# Nanobody designs against a Cellulomonas TfoX/Sxy family regulator of competence genes

Target sequence: MAGGRGTGTSGSAPRDGLLARVDALTAHHEDRETKRMFGGTAVMLDGVMAVAVMRDGLLVRVDPSQGPGLLREPGVEPFVMGGQEGSPGWVRVLAEVLEDDDELEEWVDRGVARARVLGALPDAGTRARRRRAARS

Starting nanobody, numbered sequentially: EVQLVESGGGLVQPGGSLRLSCAASGGIVRLNNAGWFRQAPGKEREFVAAIRWYRGSTAYADSVKGRFTISADNSKNTAYLQMNSLKPEDTAVYYCAKRRNGGYDDWGQGTLVTVSS

Predicted starting complex, target first:
């Protein structure tokens, strides 16, 4: 009896949960912090959110100019908050896509890369201030 | 229940061109990490080309470099193999495959390419 039950769980180790896998992929960033946001866990790099681990997928920060194209890809959905249209600077990648380690790495890299671009800009609020300054 | 379907094979003269397509269906399938393989009669299946579209990297077997080009259109969930300057030695059944977790687990049924005068 005892020997037969092991065959149902042998082969490969059970896969880590999405949060643990994202943690492993982002642990080397010295400025990394995590925060509870959007009903999940956000990975912050120098205060800029790169990705957020959600119950059923990953919220990924993207270049807004690429957002519409990405939303046409299988398993990529708009991020909708507050019942409004989705932001082109974010996409939600479904958990089914992320069961593939190569996909998870690529999507995390995309969010990290975009967060680094945003963190290198003079000021996240400068766009709003430039609009006000232009009126002067 | 992922299904990959190749198309575009056929008979072509030496020096000709063909474009193979690989379309995925049967769930959420992404061909952003895909490969092409081929098998000639009596030979083992061999690697032809691979793409990782996000990073823009491609790899080719030495025998096809400069003649074949792999690409993908994520919005159509389709991968392509453009085959130029075809030679009789390119005659084979061509298979597309989806790369998952460092390997190729999902395979199409193949499309026959015959290069003959």

All structures and outcomes here are computer predictions, with binding judged by how a model scores the interface.

## Trial 1: arginine in place of Asn32, tyrosine in place of Arg100, alanine in place of Asp105

The binder's Asn32, in CDR1, hydrogen-bonds to target Glu106. In CDR3, Arg100 grazes target Asp100 and Asp102, and Asp105 has no steady partner. The mutations are predicted to stabilize the complex, and the variant becomes the incumbent.

In a shifted pose, Arg32 forms salt bridges with target Glu103 and Glu106, Tyr100 rests against Glu99, and Ala105 brushes Gly6. A long cation plausibly suits this acidic helix, though no mutation can be credited alone.

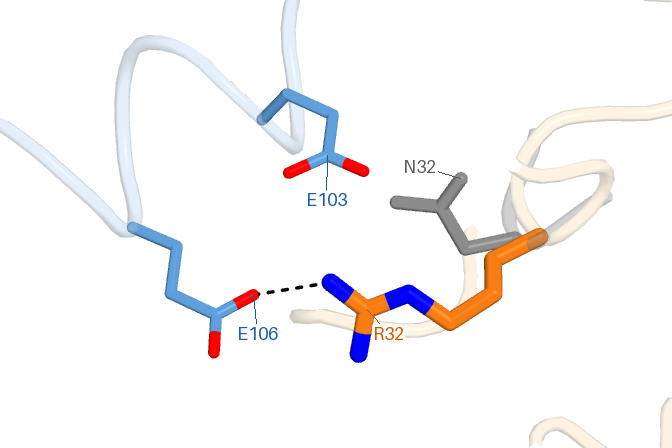
Arginine in place of Asn32 near target Glu103 and Glu106, overlaid with the old side chain gray, the new orange and target residues blue. Dashes in these pictures mark polar contacts in a single prediction; the discussion ignores those that don't recur across predictions.

## Trial 2: serine in place of Tyr54, arginine in place of Tyr100, lysine in place of Gly102

Tyr54, in CDR2, lies against target Asp102, Glu105, Glu106 and Asp109, hydrogen-bonding to the last. In CDR3, Tyr100 meets target Glu99 and Gly102 has no regular contact. This variant is inferior by the score.

The binder repositions, and Ser54 touches only target Asp102 and Glu106. Arg100 pairs with target Glu99, while Lys102 finds no partner. The added salt bridge may not repay the lost aromatic packing.

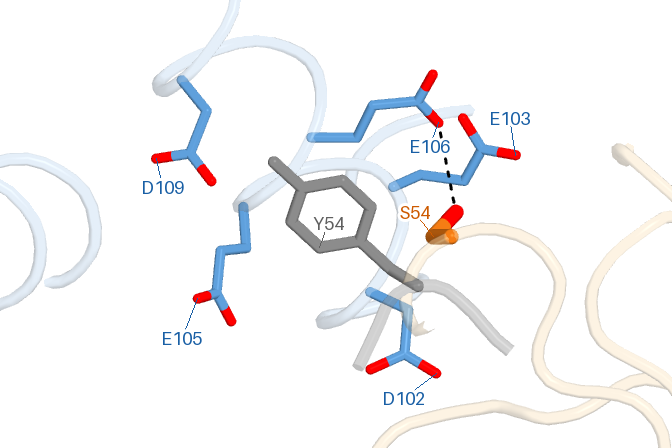
Serine in place of Tyr54, with target Asp102, Glu103, Glu105, Glu106 and Asp109.

## Trial 3: phenylalanine in place of Tyr54, arginine in place of Tyr100

The incumbent's Tyr54 hydrogen-bonds to target Asp109, and its Tyr100 contacts Glu99. Replacing both is predicted to be damaging.

No reliable pose emerges. Phenylalanine keeps the ring without the hydroxyl, which may matter, but the arginine could equally be responsible.

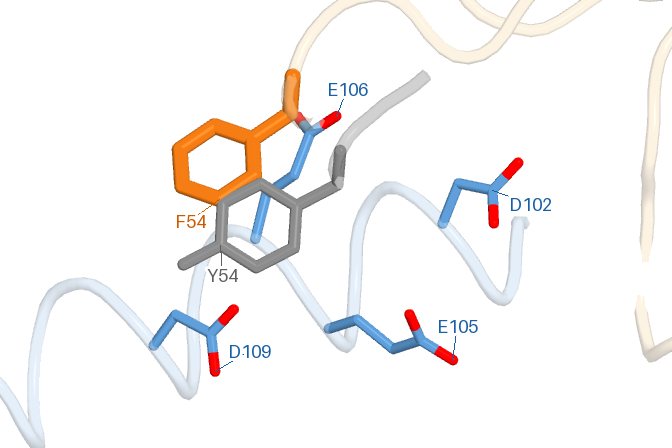
Phenylalanine in place of Tyr54, with target Asp102, Glu105, Glu106 and Asp109.

## Trial 4: leucine in place of Val29, alanine in place of Trp53

Val29, in CDR1, touches target Glu96, while Trp53, in CDR2, hydrogen-bonds to target Asp102 through its backbone. The pair is predicted to be advantageous and is carried forward.

Leu29 reaches target Val97 as well as Glu96, probably extending the nonpolar contact. Ala53 keeps the backbone bond, suggesting that the indole is dispensable. The binder's Glu1 gains a backbone bond to target Glu96, while its Asn33 loses a hydrogen bond to target Asp100.

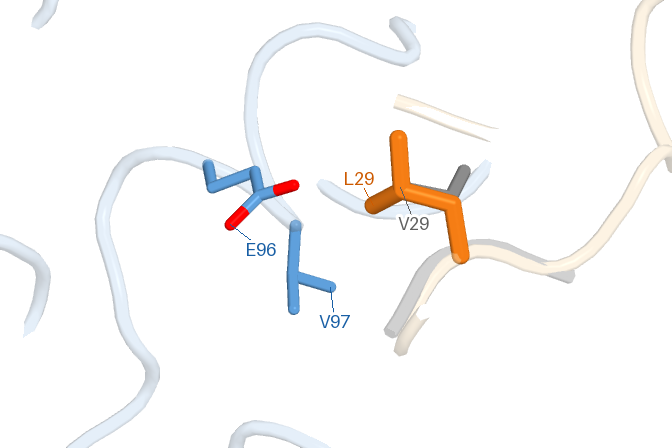
Leucine in place of Val29, with target Glu96 and Val97.

## Trial 5: valine in place of Ile28, methionine in place of Arg32

In CDR1, Ile28 nestles against target Pro74, Glu96 and Val97, and Arg32 bridges Glu103 and Glu106. The result is far inferior by the score.

The model cannot place this binder with confidence. Valine shortens a packing side chain and methionine cannot form salt bridges, so either could contribute.

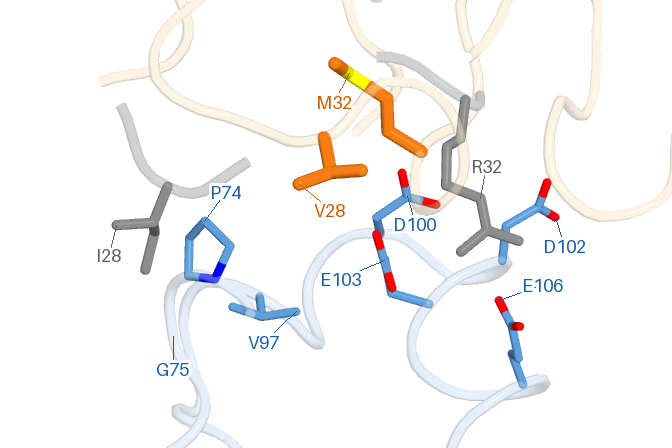
Valine in place of Ile28 and methionine in place of Arg32, overlaid near target Pro74, Val97, Glu103 and Glu106.

## Trial 6: histidine in place of Tyr54, arginine in place of Tyr100

From CDR2, Tyr54 spans the target helix between Asp102 and Asp109; from CDR3, Tyr100 leans on target Glu99. These mutations are predicted to destabilize the complex greatly.

The pose moves, leaving His54 against only target Glu106 and Arg100 against target Asp100. The binder's Leu29 and Ala53 also lose contacts. The smaller ring may cover too little of the helix, although the arginine again clouds the cause.

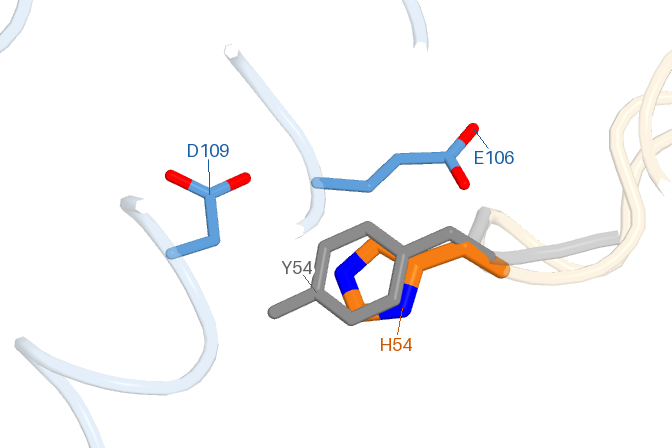
Histidine in place of Tyr54, overlaid near target Glu106 and Asp109.

## Trial 7: serine in place of Arg55, arginine in place of Tyr100

Arg55, in CDR2, forms a salt bridge with target Glu105, and Tyr100 adjoins target Glu99. The change is predicted to be very damaging.

The binder's position becomes uncertain, perhaps because serine gives up the charge pairing. Arginine at binder position 100 now features in four inferior variants, which casts suspicion on it without isolating it.

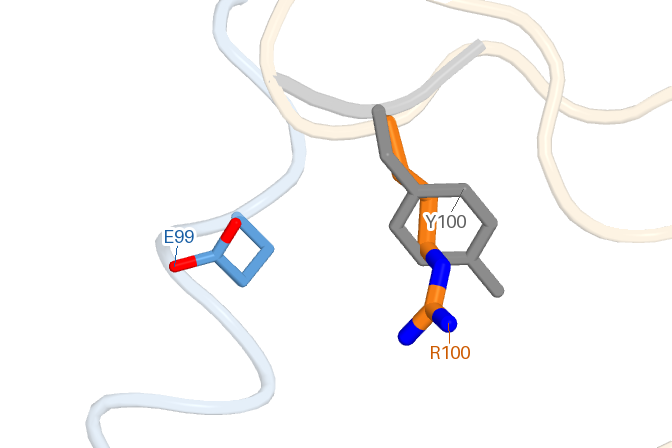
Arginine in place of Tyr100, overlaid near target Glu99.

## Trial 8: threonine in place of Leu31, leucine in place of Tyr54

Leu31, in CDR1, has no lasting target contact, whereas Tyr54 covers the acidic helix and bonds to target Asp109. The variant falls far below the incumbent by the score.

No dependable complex is modelled. Leucine at position 54 offers neither ring nor hydroxyl, and Leu31 might matter indirectly by shaping its loop.

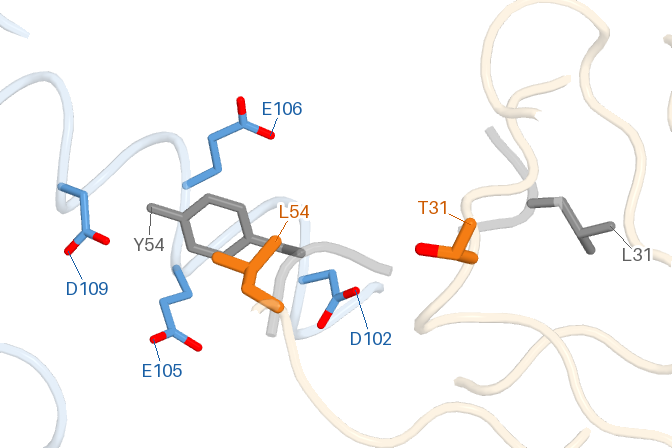
Threonine in place of Leu31 and leucine in place of Tyr54, overlaid near target Asp102, Glu105, Glu106 and Asp109.

## Trial 9: aspartate in place of Ile28, isoleucine in place of Leu31

Within CDR1, Ile28 contacts target Pro74, Glu96 and Val97, while Leu31 lacks a consistent partner. A large destabilization of the complex is predicted.

The pose is unresolved. Aspartate would put a negative charge on a partly nonpolar patch beside target Glu96, a likelier cause than the conservative neighbouring mutation.

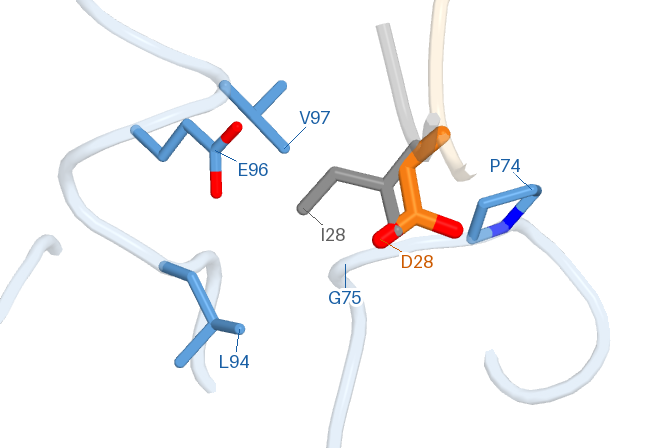
Aspartate in place of Ile28, overlaid near target Pro74, Gly75, Leu94, Glu96 and Val97.

## Trial 10: tyrosine in place of Arg32, lysine in place of Arg55

Arg32 of CDR1 pairs with target Glu103 and Glu106, and Arg55 of CDR2 with Glu105. By the score, this combination is greatly inferior.

In an altered pose, Tyr32 touches target Asp102 and hydrogen-bonds to Glu106, while Lys55 bridges Glu105 and Asp109. The binder's Glu1 and Leu29 lose target Glu96. Because position 55 keeps its charge pairing, the neutral residue at 32 is the stronger suspect.

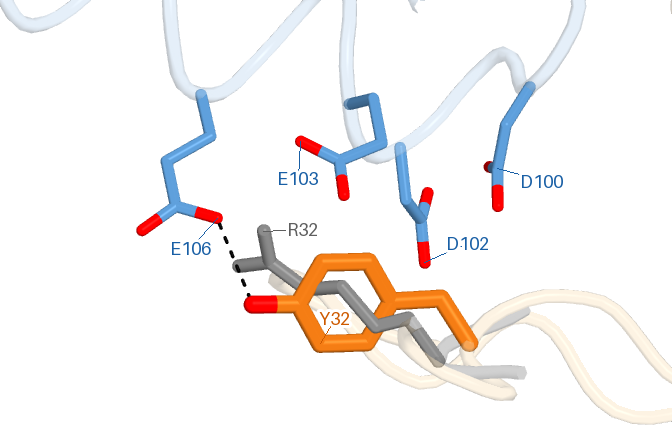
Tyrosine in place of Arg32, with target Asp100, Asp102, Glu103 and Glu106.

## Trial 11: asparagine in place of Arg30, lysine in place of Asn101

Arg30, in CDR1, forms a salt bridge with target Glu103. Asn101, in CDR3, sits against target Arg15, Arg21 and Glu99 and bonds to the backbones of Asp16 and Glu99. The mutations are predicted to be highly damaging.

The model settles on no trustworthy arrangement. Asn30 cannot keep the salt bridge, and Lys101 may be repelled by the two target arginines.

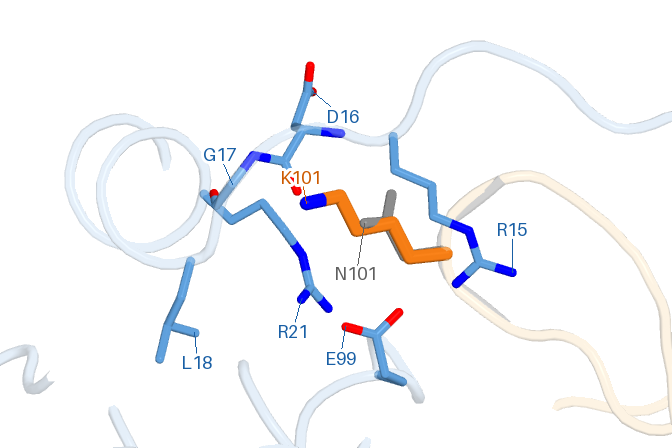
Lysine in place of Asn101, overlaid near target Arg15, Asp16, Arg21 and Glu99.

## Trial 12: valine in place of Arg32, methionine in place of Arg99, glutamine in place of Tyr100

The binder's Arg32 engages target Glu103 and Glu106; in CDR3, Arg99 skims target Asp100 and Tyr100 meets Glu99. Together these mutations are predicted to destabilize the complex severely.

Placement is again uncertain. Removing two positive charges and a ring plausibly spoils the match to this acidic surface.

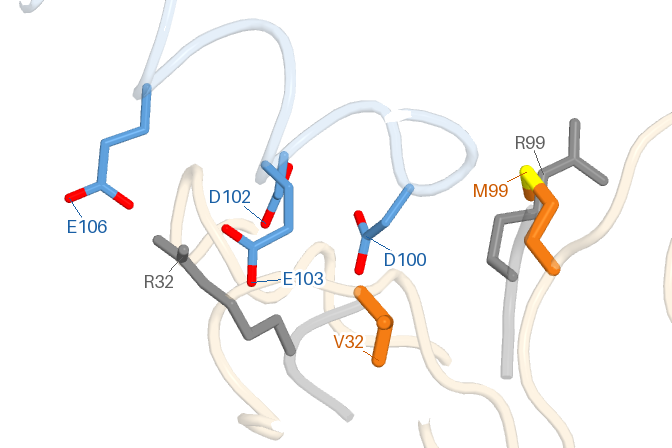
Valine in place of Arg32 and methionine in place of Arg99, overlaid near target Asp100, Asp102, Glu103 and Glu106.

## Trial 13: leucine in place of Arg52, aspartate in place of Arg99, phenylalanine in place of Tyr104

Arg52, in CDR2, pairs with target Asp102. In CDR3, Arg99 and Tyr104 only graze target Asp100 and Thr9, respectively. The score puts this variant far behind the incumbent.

No convincing pose appears. Leu52 forfeits a salt bridge, and Asp99 probably meets repulsion from the target's carboxylates.

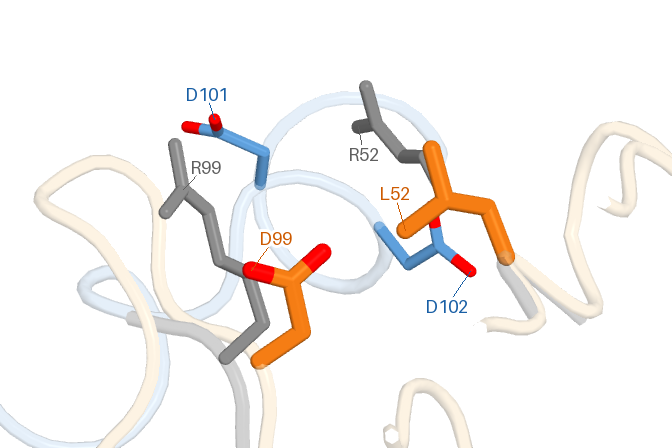
Leucine in place of Arg52 and aspartate in place of Arg99, overlaid near target Asp101 and Asp102.

## Trial 14: lysine in place of Arg52, lysine in place of Gly102

Arg52 of CDR2 bridges to target Asp102, and Gly102 of CDR3 lightly touches target Ser12 and Arg15. The variant is superior by the score and becomes the incumbent.

Lys52 lies against target Asp102 and pairs with Glu105, while the binder's Arg32 adds a salt bridge to Asp102 and its Asn33 regains target Asp100. This redistribution may explain the gain. Lys102 only brushes target Arg15, so its contacts reveal little about its role.

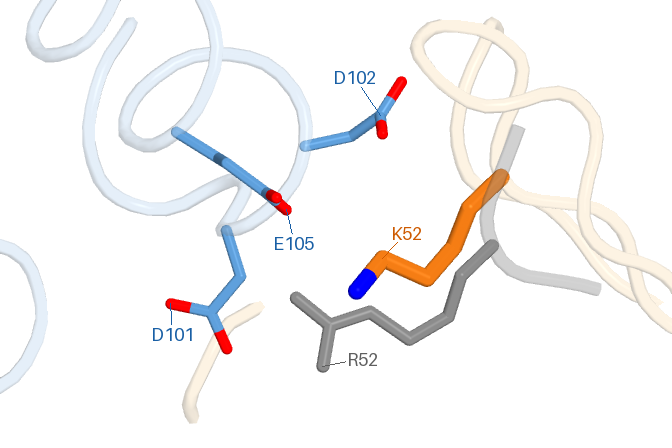
Lysine in place of Arg52, with target Asp101, Asp102 and Glu105.

## Trial 15: glutamate in place of Leu29, phenylalanine in place of Tyr54, isoleucine in place of Ala105

Leu29 of CDR1 contacts target Glu96 and Val97, Tyr54 of CDR2 hydrogen-bonds to Asp109, and Ala105 of CDR3 touches Arg5. Heavy damage to binding is predicted.

The model gives no firm pose. Glu29 may repel target Glu96, Phe54 lacks the hydroxyl, and Ile105 could crowd its site.

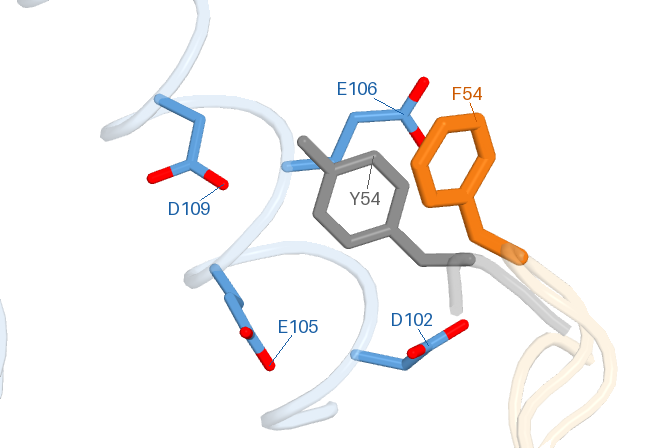
Phenylalanine in place of Tyr54, overlaid near target Asp102, Glu105, Glu106 and Asp109.

## The final design and the target's preferences

The best design comes from trial 14 and also carries the mutations of trials 1 and 4. It is far superior to the start by the score, and its interface is confidently predicted.

Final sequence: EVQLVESGGGLVQPGGSLRLSCAASGGILRLRNAGWFRQAPGKEREFVAAIKAYRGSTAYADSVKGRFTISADNSKNTAYLQMNSLKPEDTAVYYCAKRYNKGYADWGQGTLVTVSS

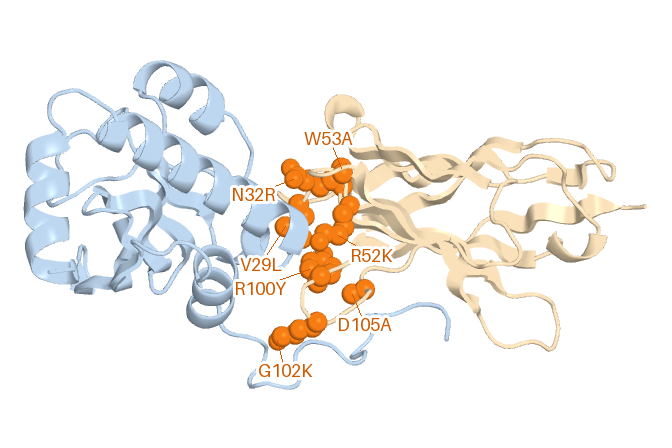
The final complex, with the target pale blue, the binder pale orange and mutated side chains as orange spheres.

The predictions favor positive charge facing the target's acidic helix: arginine at binder position 32 for Asp102, Glu103 and Glu106, lysine at 52 for Glu105, and a cation at 55 for Glu105 and Asp109. Alongside, the binder's Arg30 pairs with target Glu73, and its Lys98 with target Asp100.

They also favor uncharged packing. Binder Ile28 and Leu29 cover the patch around target Val97, Tyr54 lays a ring and hydroxyl along the helix, and Tyr100 meets target Glu99. Alanine suffices at binder position 53, which binds through its backbone.

The predictions disfavor acids at binder positions 28, 29 and 99, neutral replacements for the paired cations, and loss of Tyr54 or Tyr100. Extra positive charge appears unhelpful at 100, and at 101, where asparagine sits by target Arg21. Since every trial combines mutations, each of these preferences remains an inference.